# A helical minibinder on plant soluble inorganic pyrophosphatase

The surface covered by this 66-residue minibinder lay mainly along one helix near the C-terminus of its target, a soluble inorganic pyrophosphatase from vascular plants. The helix offered a strip of largely nonpolar side chains with charged groups along its edges, and the binder laid two helices against it. All structures and binding outcomes described here were predicted by computer, and none was measured.

Target sequence: MSSLTDAPAKSSGSSHPHPPLNERILSSLSRRSVAAHPWHDLEIGPGAPTIFNCVVEIGKGSKVKYELDKKTGLIKVDRVLYSSVVYPHNYGFIPRTLCEDNDPMDVLVIMQEPILPGCFLRAKAIGLMPMIDQGERDDKIIAVCADDPEYRHYTDIKELPPHRLAEIRRFFEDYKKNENKEVAVEDFLPATEAYKAIQYSMDLYATYIVESLRR

Starting binder: MSAAELREYALALGRHHTYRLAELARRSVEEGDPELASPENLAAVDREYEDNMRIIRERLEELRRQ

Computed backbone of the complex, before any changes:
């Protein structure tokens, strides 16, 4: 009970008083923020872990590293990359998943076109990229867009040309190099390992949700 | 939260619990640290699982009484 002890943002002066814009805006933002969190409010989809919805954070070709703000659900600018390379494919996260680092599962989506940050799409897992980022496991799902006619027929990472995989590996190994941070990318794993990783992250998310309900 | 969602979460908790026990056993052998699979650690994993399952059972009972 604190609303009556708060002074309006504008005190009355010599002019005609107006309703505070901030109360109306704050009420609307609060409801939208709670009701529209893409990590928690977007379903993963009935085809998971094979085909699933994902939210794009960073568009193909971007030098800006956007990321989910876990508190608000908005996509925020984290930083502009120091390196001369850009994200080679659309990149984001899988809703209603949780990894050991307390972030949602990350996914790189191979498709023809860049996607705007904040949009979601249907992805099909084709492989897993095991990765150690500054000493911590940070594996990525490699996927194709299920609705992209050029890529929708891929089922496994083995079907990609080796140079494509080499480009992805090189990007992740190098993109933090000018920040004096080390990343190690291990051998890519097949789609079946991606399915297991996604299923595990879905199960860990469920545990997180139940634990948050308090006894 | 619906009864269907609660039942799905119960299945997820079971899969996760099985994984945690298997992981403690694997690490105990591979890292040479038998304390990882000690009765105390296994009991702790069991307690966490049972606490979460109790939450689910309580919520399902509330739905049945409605």
């Amino acid at each position: 009970m604190s609303s009556l002890t708060d002074a309006p943002a504008k005190s009355s002066g010599s002019s005609h008083p107006h309703p505070p814009l901030n109360e109306r805006i704050l009420s609307s933002l609060s409801r939208r923020s709670v009701a529209a969190h893409p990590w928690h409010d977007l379903e993963i989809g009935p085809g998971a872990p094979t085909i699933f919805n994902c939210v794009v954070e960073i568009g193909k070709g971007s030098k800006v590293k956007y990321e989910l703000d876990k508190k608000t659900g908005l996509i925020k600018v984290d930083r502009v990359l120091y390196s001369s390379v850009v994200y080679p494919h659309n990149y984001g996260f899988i809703p209603r998943t949780l990894c050991e680092d307390n972030d949602p599962m990350d996914v790189l989506v191979i498709m023809q076109e860049p996607i705007l940050p904040g949009c979601f799409l249907r992805a099909k897992a084709i492989g897993l990229m095991p990765m150690i980022d500054q000493g911590e496991r940070d594996d990525k799902i490699i996927a194709v867009c299920a609705d992209d006619p050029e890529y929708r027929h891929y089922t496994d990472i083995k079907e990609l040309p080796p140079h494509r995989l080499a480009e992805i590996r090189r990007f992740f190994e190098d993109y933090k190099k000018n920040e004096n941070k080390e990343v190690a990318v291990e051998d890519f794993l097949p789609a079946t390992e991606a399915y297991k990783a996604i299923q595990y992250s879905m199960d860990l998310y469920a545990t997180y949700i139940v634990e948050s309900l308090r006894r | 939260m619906s009864a269907a969602e609660l039942r799905e979460y119960a299945l997820a908790l079971g899969r996760h619990h099985t994984y945690r026990l298997a992981e403690l056993a694997r690490r105990s052998v591979e890292e040479g640290d038998p304390e990882l699979a000690s009765p105390e650690n296994l009991a702790a994993v069991d307690r966490e699982y049972e606490d979460n399952m109790r939450i689910i059972r309580e919520r399902l009972e509330e739905l049945r009484r409605q």

The binder's first helix followed the target from Y200 to V210, and its second covered V210, L213 and R214. Each candidate carried one or two swaps and was compared with the reference, the best design up to that point.

## The middle and end of the strip

The first candidate carried L13→S/I56→V. Binder L13, on the first helix, had rested against target T207 and V210, while I56 met the same valine from the second helix. This variant was expected to bind far more weakly than the starting design.

It could not be placed reliably on the target. Both swaps removed nonpolar bulk around V210, which probably undid the central packing, although their shares could not be separated.

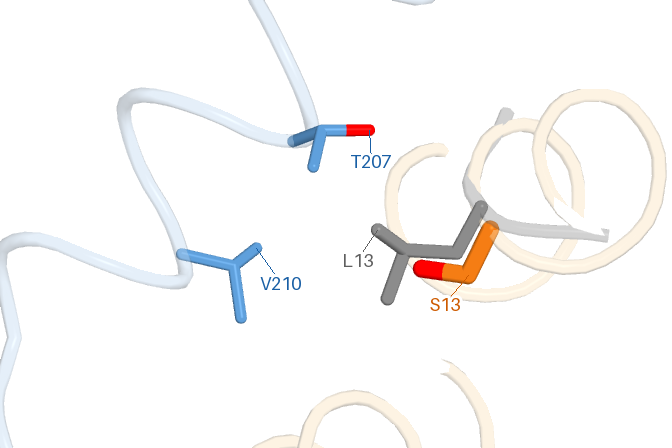
L13→S overlaid on the earlier pose beside target T207 and V210, with the old side chain gray, the new one orange and target residues blue. In every panel, a dashed line is a polar contact in that particular model; the text follows the consensus of the predictions, so the two can differ.

The swap Y19→H altered a first-helix residue that leaned on target Y200. It produced a gain in predicted binding, and the candidate became the reference.

Histidine kept the contact with Y200, so a smaller, more polar ring apparently sufficed. Far away, binder R59 gained a hydrogen bond to the backbone of target L213. A subtle reseating may have helped, but the local contacts did not explain the gain.

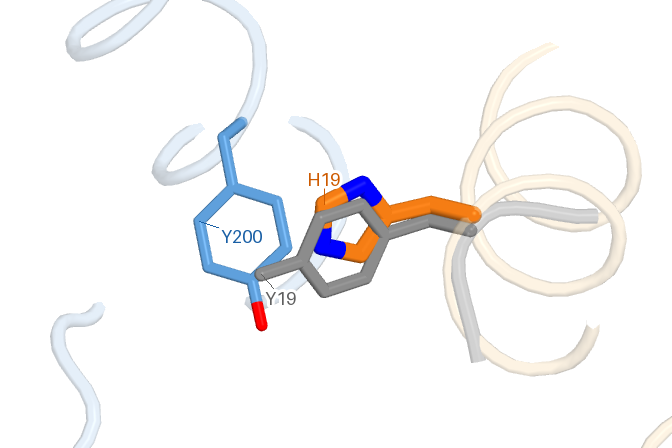
Y19→H beside target Y200.

## The charged margins

Next came E62→V, late in the second helix, where the glutamate had no lasting contact with the target. The computed outcome was essentially no change, and the swap was not kept.

Valine also stayed clear of the target, although binder L13 picked up a contact with target A206. The acid at position 62 seemed dispensable.

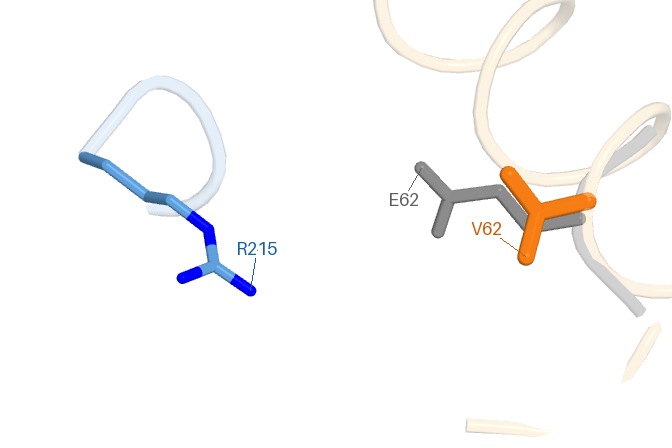
E62→V with target R215.

In R15→E, the residue replaced was a first-helix arginine that lay against target D203 and formed a salt bridge with it. The variant was predicted to bind much more weakly than the reference.

No dependable bound arrangement emerged. The likely cause was that an attractive ion pair had given way to two neighbouring carboxylates, which repel each other.

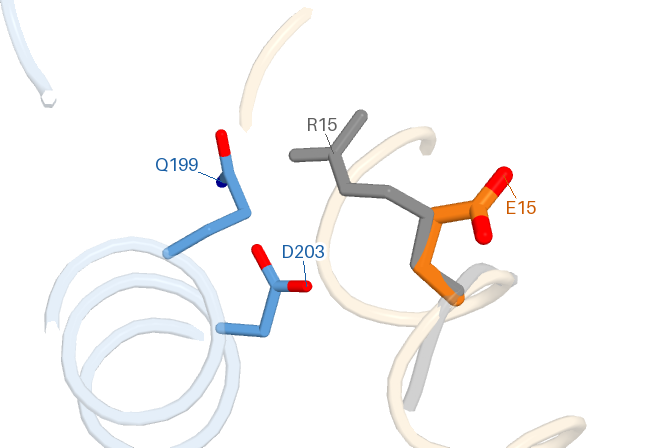
R15→E superimposed on the earlier pose, with target Q199 and D203.

Another candidate put E62→R at the second-helix site that lacked a steady partner. In the model, this brought a large loss of binding.

The arginine found no partner either, and the binder shifted on the target. Since valine had been tolerated, the added positive charge was a likelier culprit than the missing acid. Repulsion from the target's terminal arginines was plausible, though no contact demonstrated it.

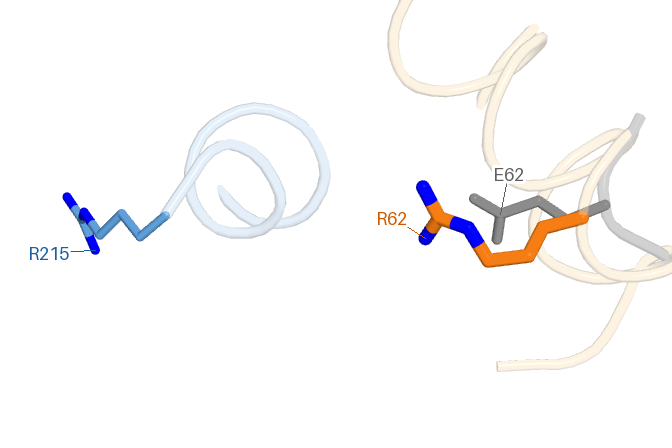
E62→R with target R215.

## Around target V210 and L213

The swap N52→A shortened a second-helix asparagine that touched target V210. The predicted result was a steep decline in binding.

The candidate had no well-defined position on the target. Alanine favors helices, but its methyl group presumably could not supply the reach or the polar amide of asparagine.

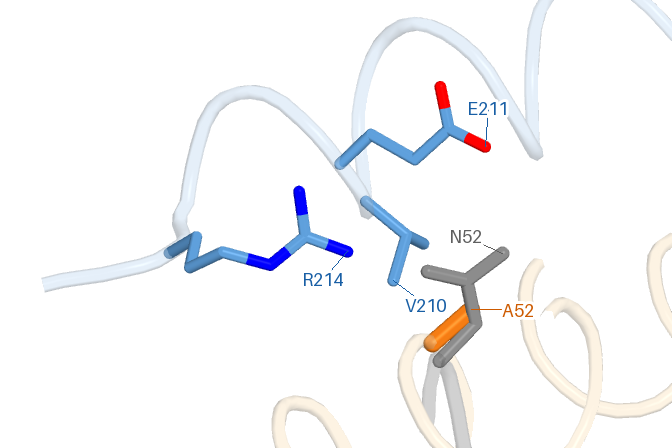
N52→A laid onto the earlier pose near target V210, E211 and R214.

With L13→R, a long, charged side chain replaced the leucine that sat on target T207 and V210. Binding was expected to be far weaker than for the reference.

The model settled on no trustworthy complex. Burying a charge against nonpolar surface costs it its surrounding water, and this single swap suggested that position 13 needed a hydrophobic side chain of suitable size.

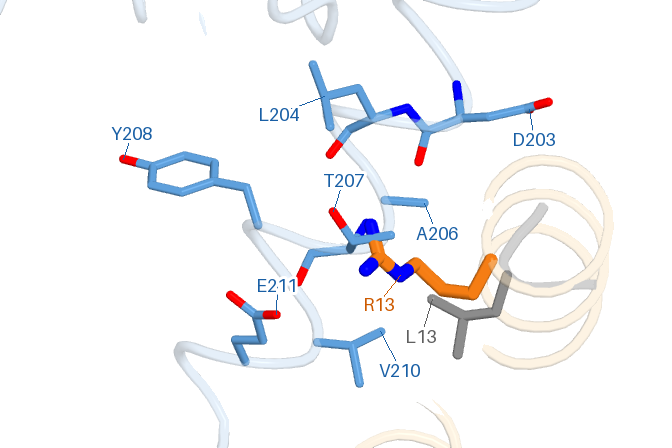
L13→R overlaid on the earlier pose, with the target helix around A206, T207 and V210.

The swap R59→Q removed a second-helix arginine that lay along target L213 and hydrogen-bonded to its backbone, while sitting near the like charge of target R215. It produced a large drop in modelled binding.

The binder's placement became uncertain. Any relief from repulsion was apparently outweighed, perhaps because the shorter glutamine could not both cover L213 and reach its carbonyl.

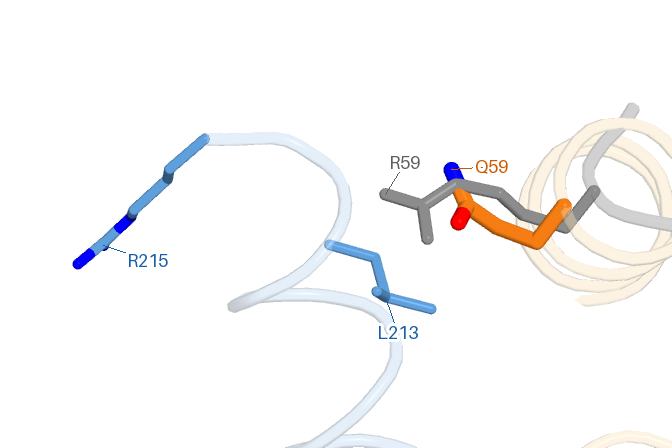
R59→Q with target L213 and R215.

Two second-helix positions changed together in N52→H/R59→E, which replaced the asparagine on target V210 and the arginine on target L213. The computed outcome was a severe decline.

Again no reliable complex was found. Histidine may have been too bulky, and glutamate cannot donate a hydrogen bond to a backbone carbonyl, but neither swap could be blamed individually.

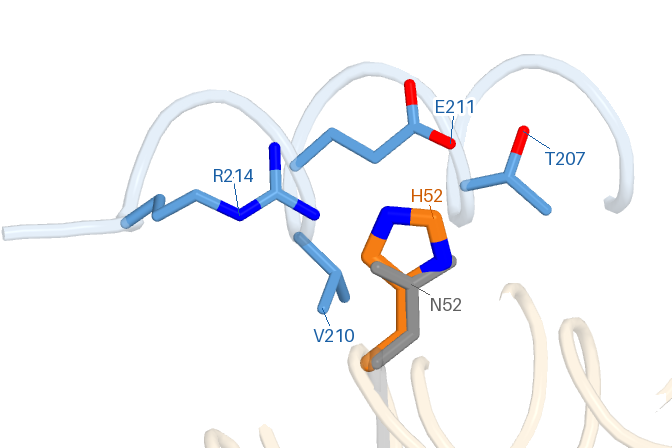
N52→H set on the earlier pose among target T207, V210, E211 and R214.

## The inward faces of the binder helices

In Y9→V, a small branched residue replaced a first-helix ring spanning target A206, I209 and V210. The variant was predicted to bind on par with the reference, which stayed in place.

Valine reached only I209. Elsewhere, binder M1 met target I209, binder L13 added target A206, and binder H16 exchanged target T207 for L204. These adjustments may have offset the lost coverage.

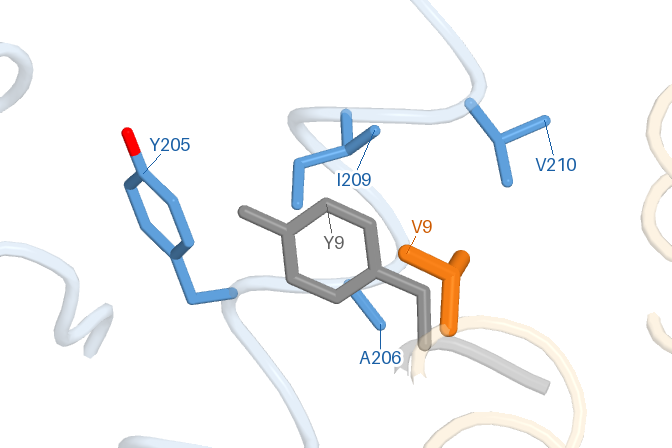
Y9→V with target Y205, A206, I209 and V210.

The pair L13→H/H16→L exchanged two residues a turn apart. The leucine had touched target T207 and V210, and the histidine target Y200 and T207. Together the swaps caused a heavy loss of predicted binding.

No convincing binding mode remained. A polar residue at position 13 was a reasonable suspect, given the earlier serine and arginine candidates, but the effect of leucine at 16 was not isolated.

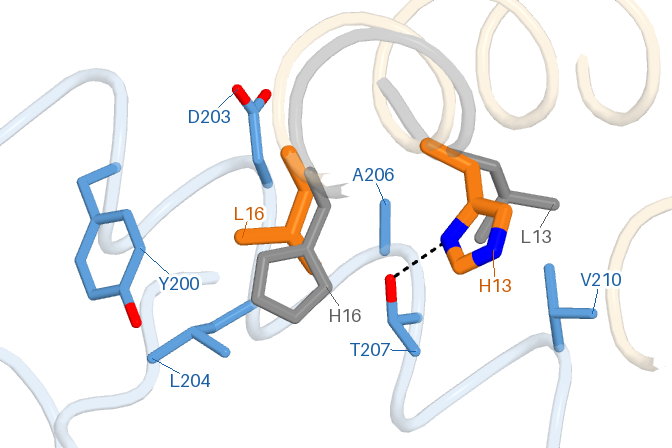
L13→H/H16→L facing target Y200, D203, L204, A206, T207 and V210.

The swap N52→V offered target V210 a nonpolar neighbour in place of the asparagine that had touched it. The modelled result was a sharp fall in binding.

This candidate also lacked a credible placement. Taken with alanine, it implied that hydrophobicity could not substitute for the shape or polarity of asparagine at this site.

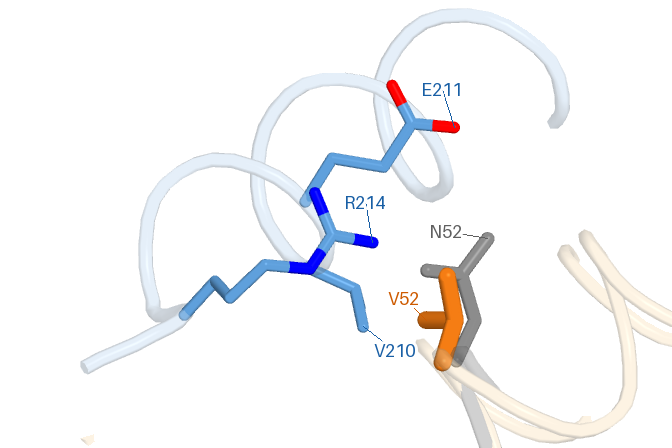
N52→V superimposed on the earlier pose, with target V210, E211 and R214.

## The flank at target E211

The candidate A25→R/E48→R placed an arginine in each helix. Neither original residue held a steady target contact in the reference, although binder E48 had been near target E211 in the starting design. The variant was expected to bind more strongly, and both swaps were carried forward alongside Y19→H.

Binder R48 formed a salt bridge with target E211, and binder N52 now touched that glutamate too. R25 made no lasting contact. Charge pairing at position 48 was therefore the likelier explanation, though neither swap was tested alone.

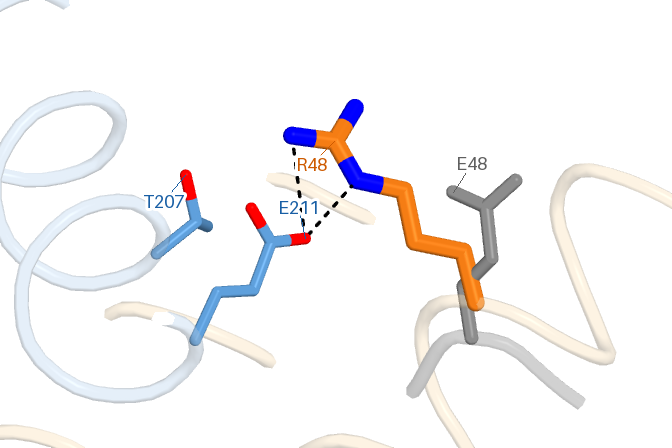
E48→R with target T207 and E211.

## Along the first helix

The swap H16→V replaced the histidine lying between target Y200 and T207. It yielded a gain in computed binding, and this candidate became the reference.

Valine kept both contacts and added target D203 and L204, while binder R20 formed a salt bridge with E100 in a target loop. The compact, nonpolar side chain probably nested better between turns of the target helix.

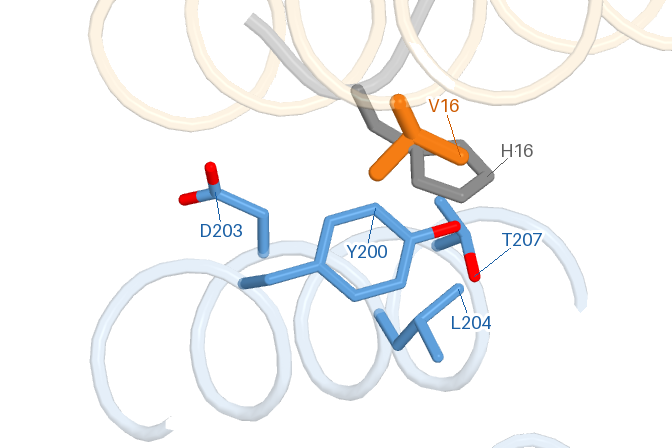
H16→V among target Y200, D203, L204 and T207.

With Y9→F, the binder lost the hydroxyl of the ring covering target A206, I209 and V210. The predicted outcome was no appreciable change, and tyrosine was retained.

Phenylalanine covered the same residues, suggesting that the hydroxyl mattered little. Elsewhere, binder E62 gained a salt bridge with target R215, and binder R15 lost its close packing against target D203.

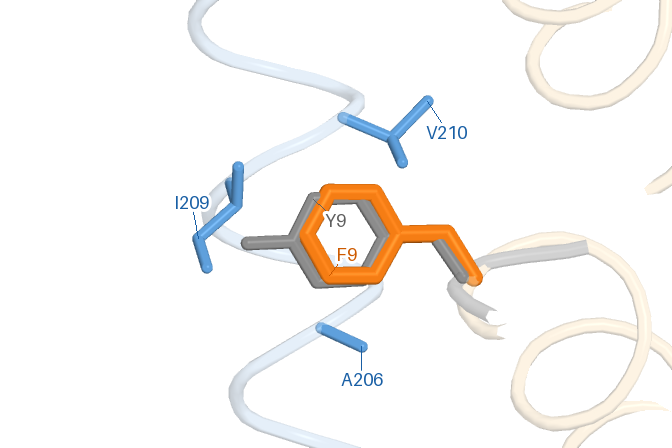
Y9→F against target A206, I209 and V210.

## The interface as a whole

The best design of the series carried H16→V/Y19→H/A25→R/E48→R. Its predicted binding was far better than that of the start, and its interface was modelled with confidence.

Final binder: MSAAELREYALALGRVHTHRLAELRRRSVEEGDPELASPENLAAVDRRYEDNMRIIRERLEELRRQ

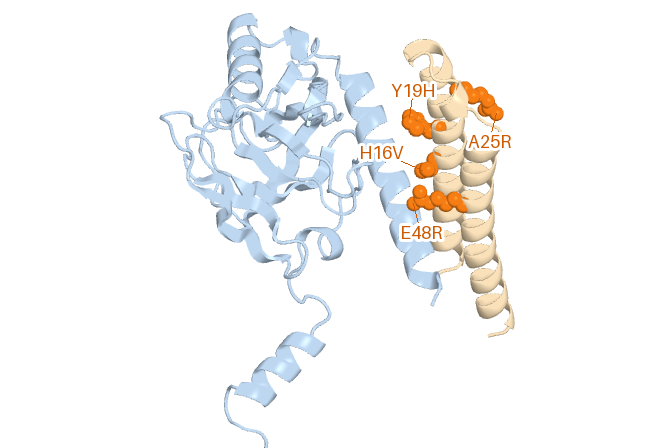
The final complex, with the target pale blue, the binder pale orange and side chains that differ from the start shown as orange spheres.

The predictions favored a nonpolar core, with binder L13 on target T207 and V210 and a compact valine at position 16 among target Y200, D203, L204 and T207. Binder I55 and I56 also enclosed V210, though neither was varied alone. Beside them, position 52 favored asparagine, which in the final design hydrogen-bonded to target E211. Histidine was preferred to tyrosine at 19, whereas position 9 accepted tyrosine, phenylalanine or valine.

Around that core, the favored binder presented arginines: R15 to target D203, R48 to target E211, R20 to target E100, and R59 to the backbone of target L213. Of these, R15 and R59 had the direct support of single swaps. The predictions argued against polar or charged residues at 13, an acid at 15, replacement of N52 or R59, and an arginine at 62.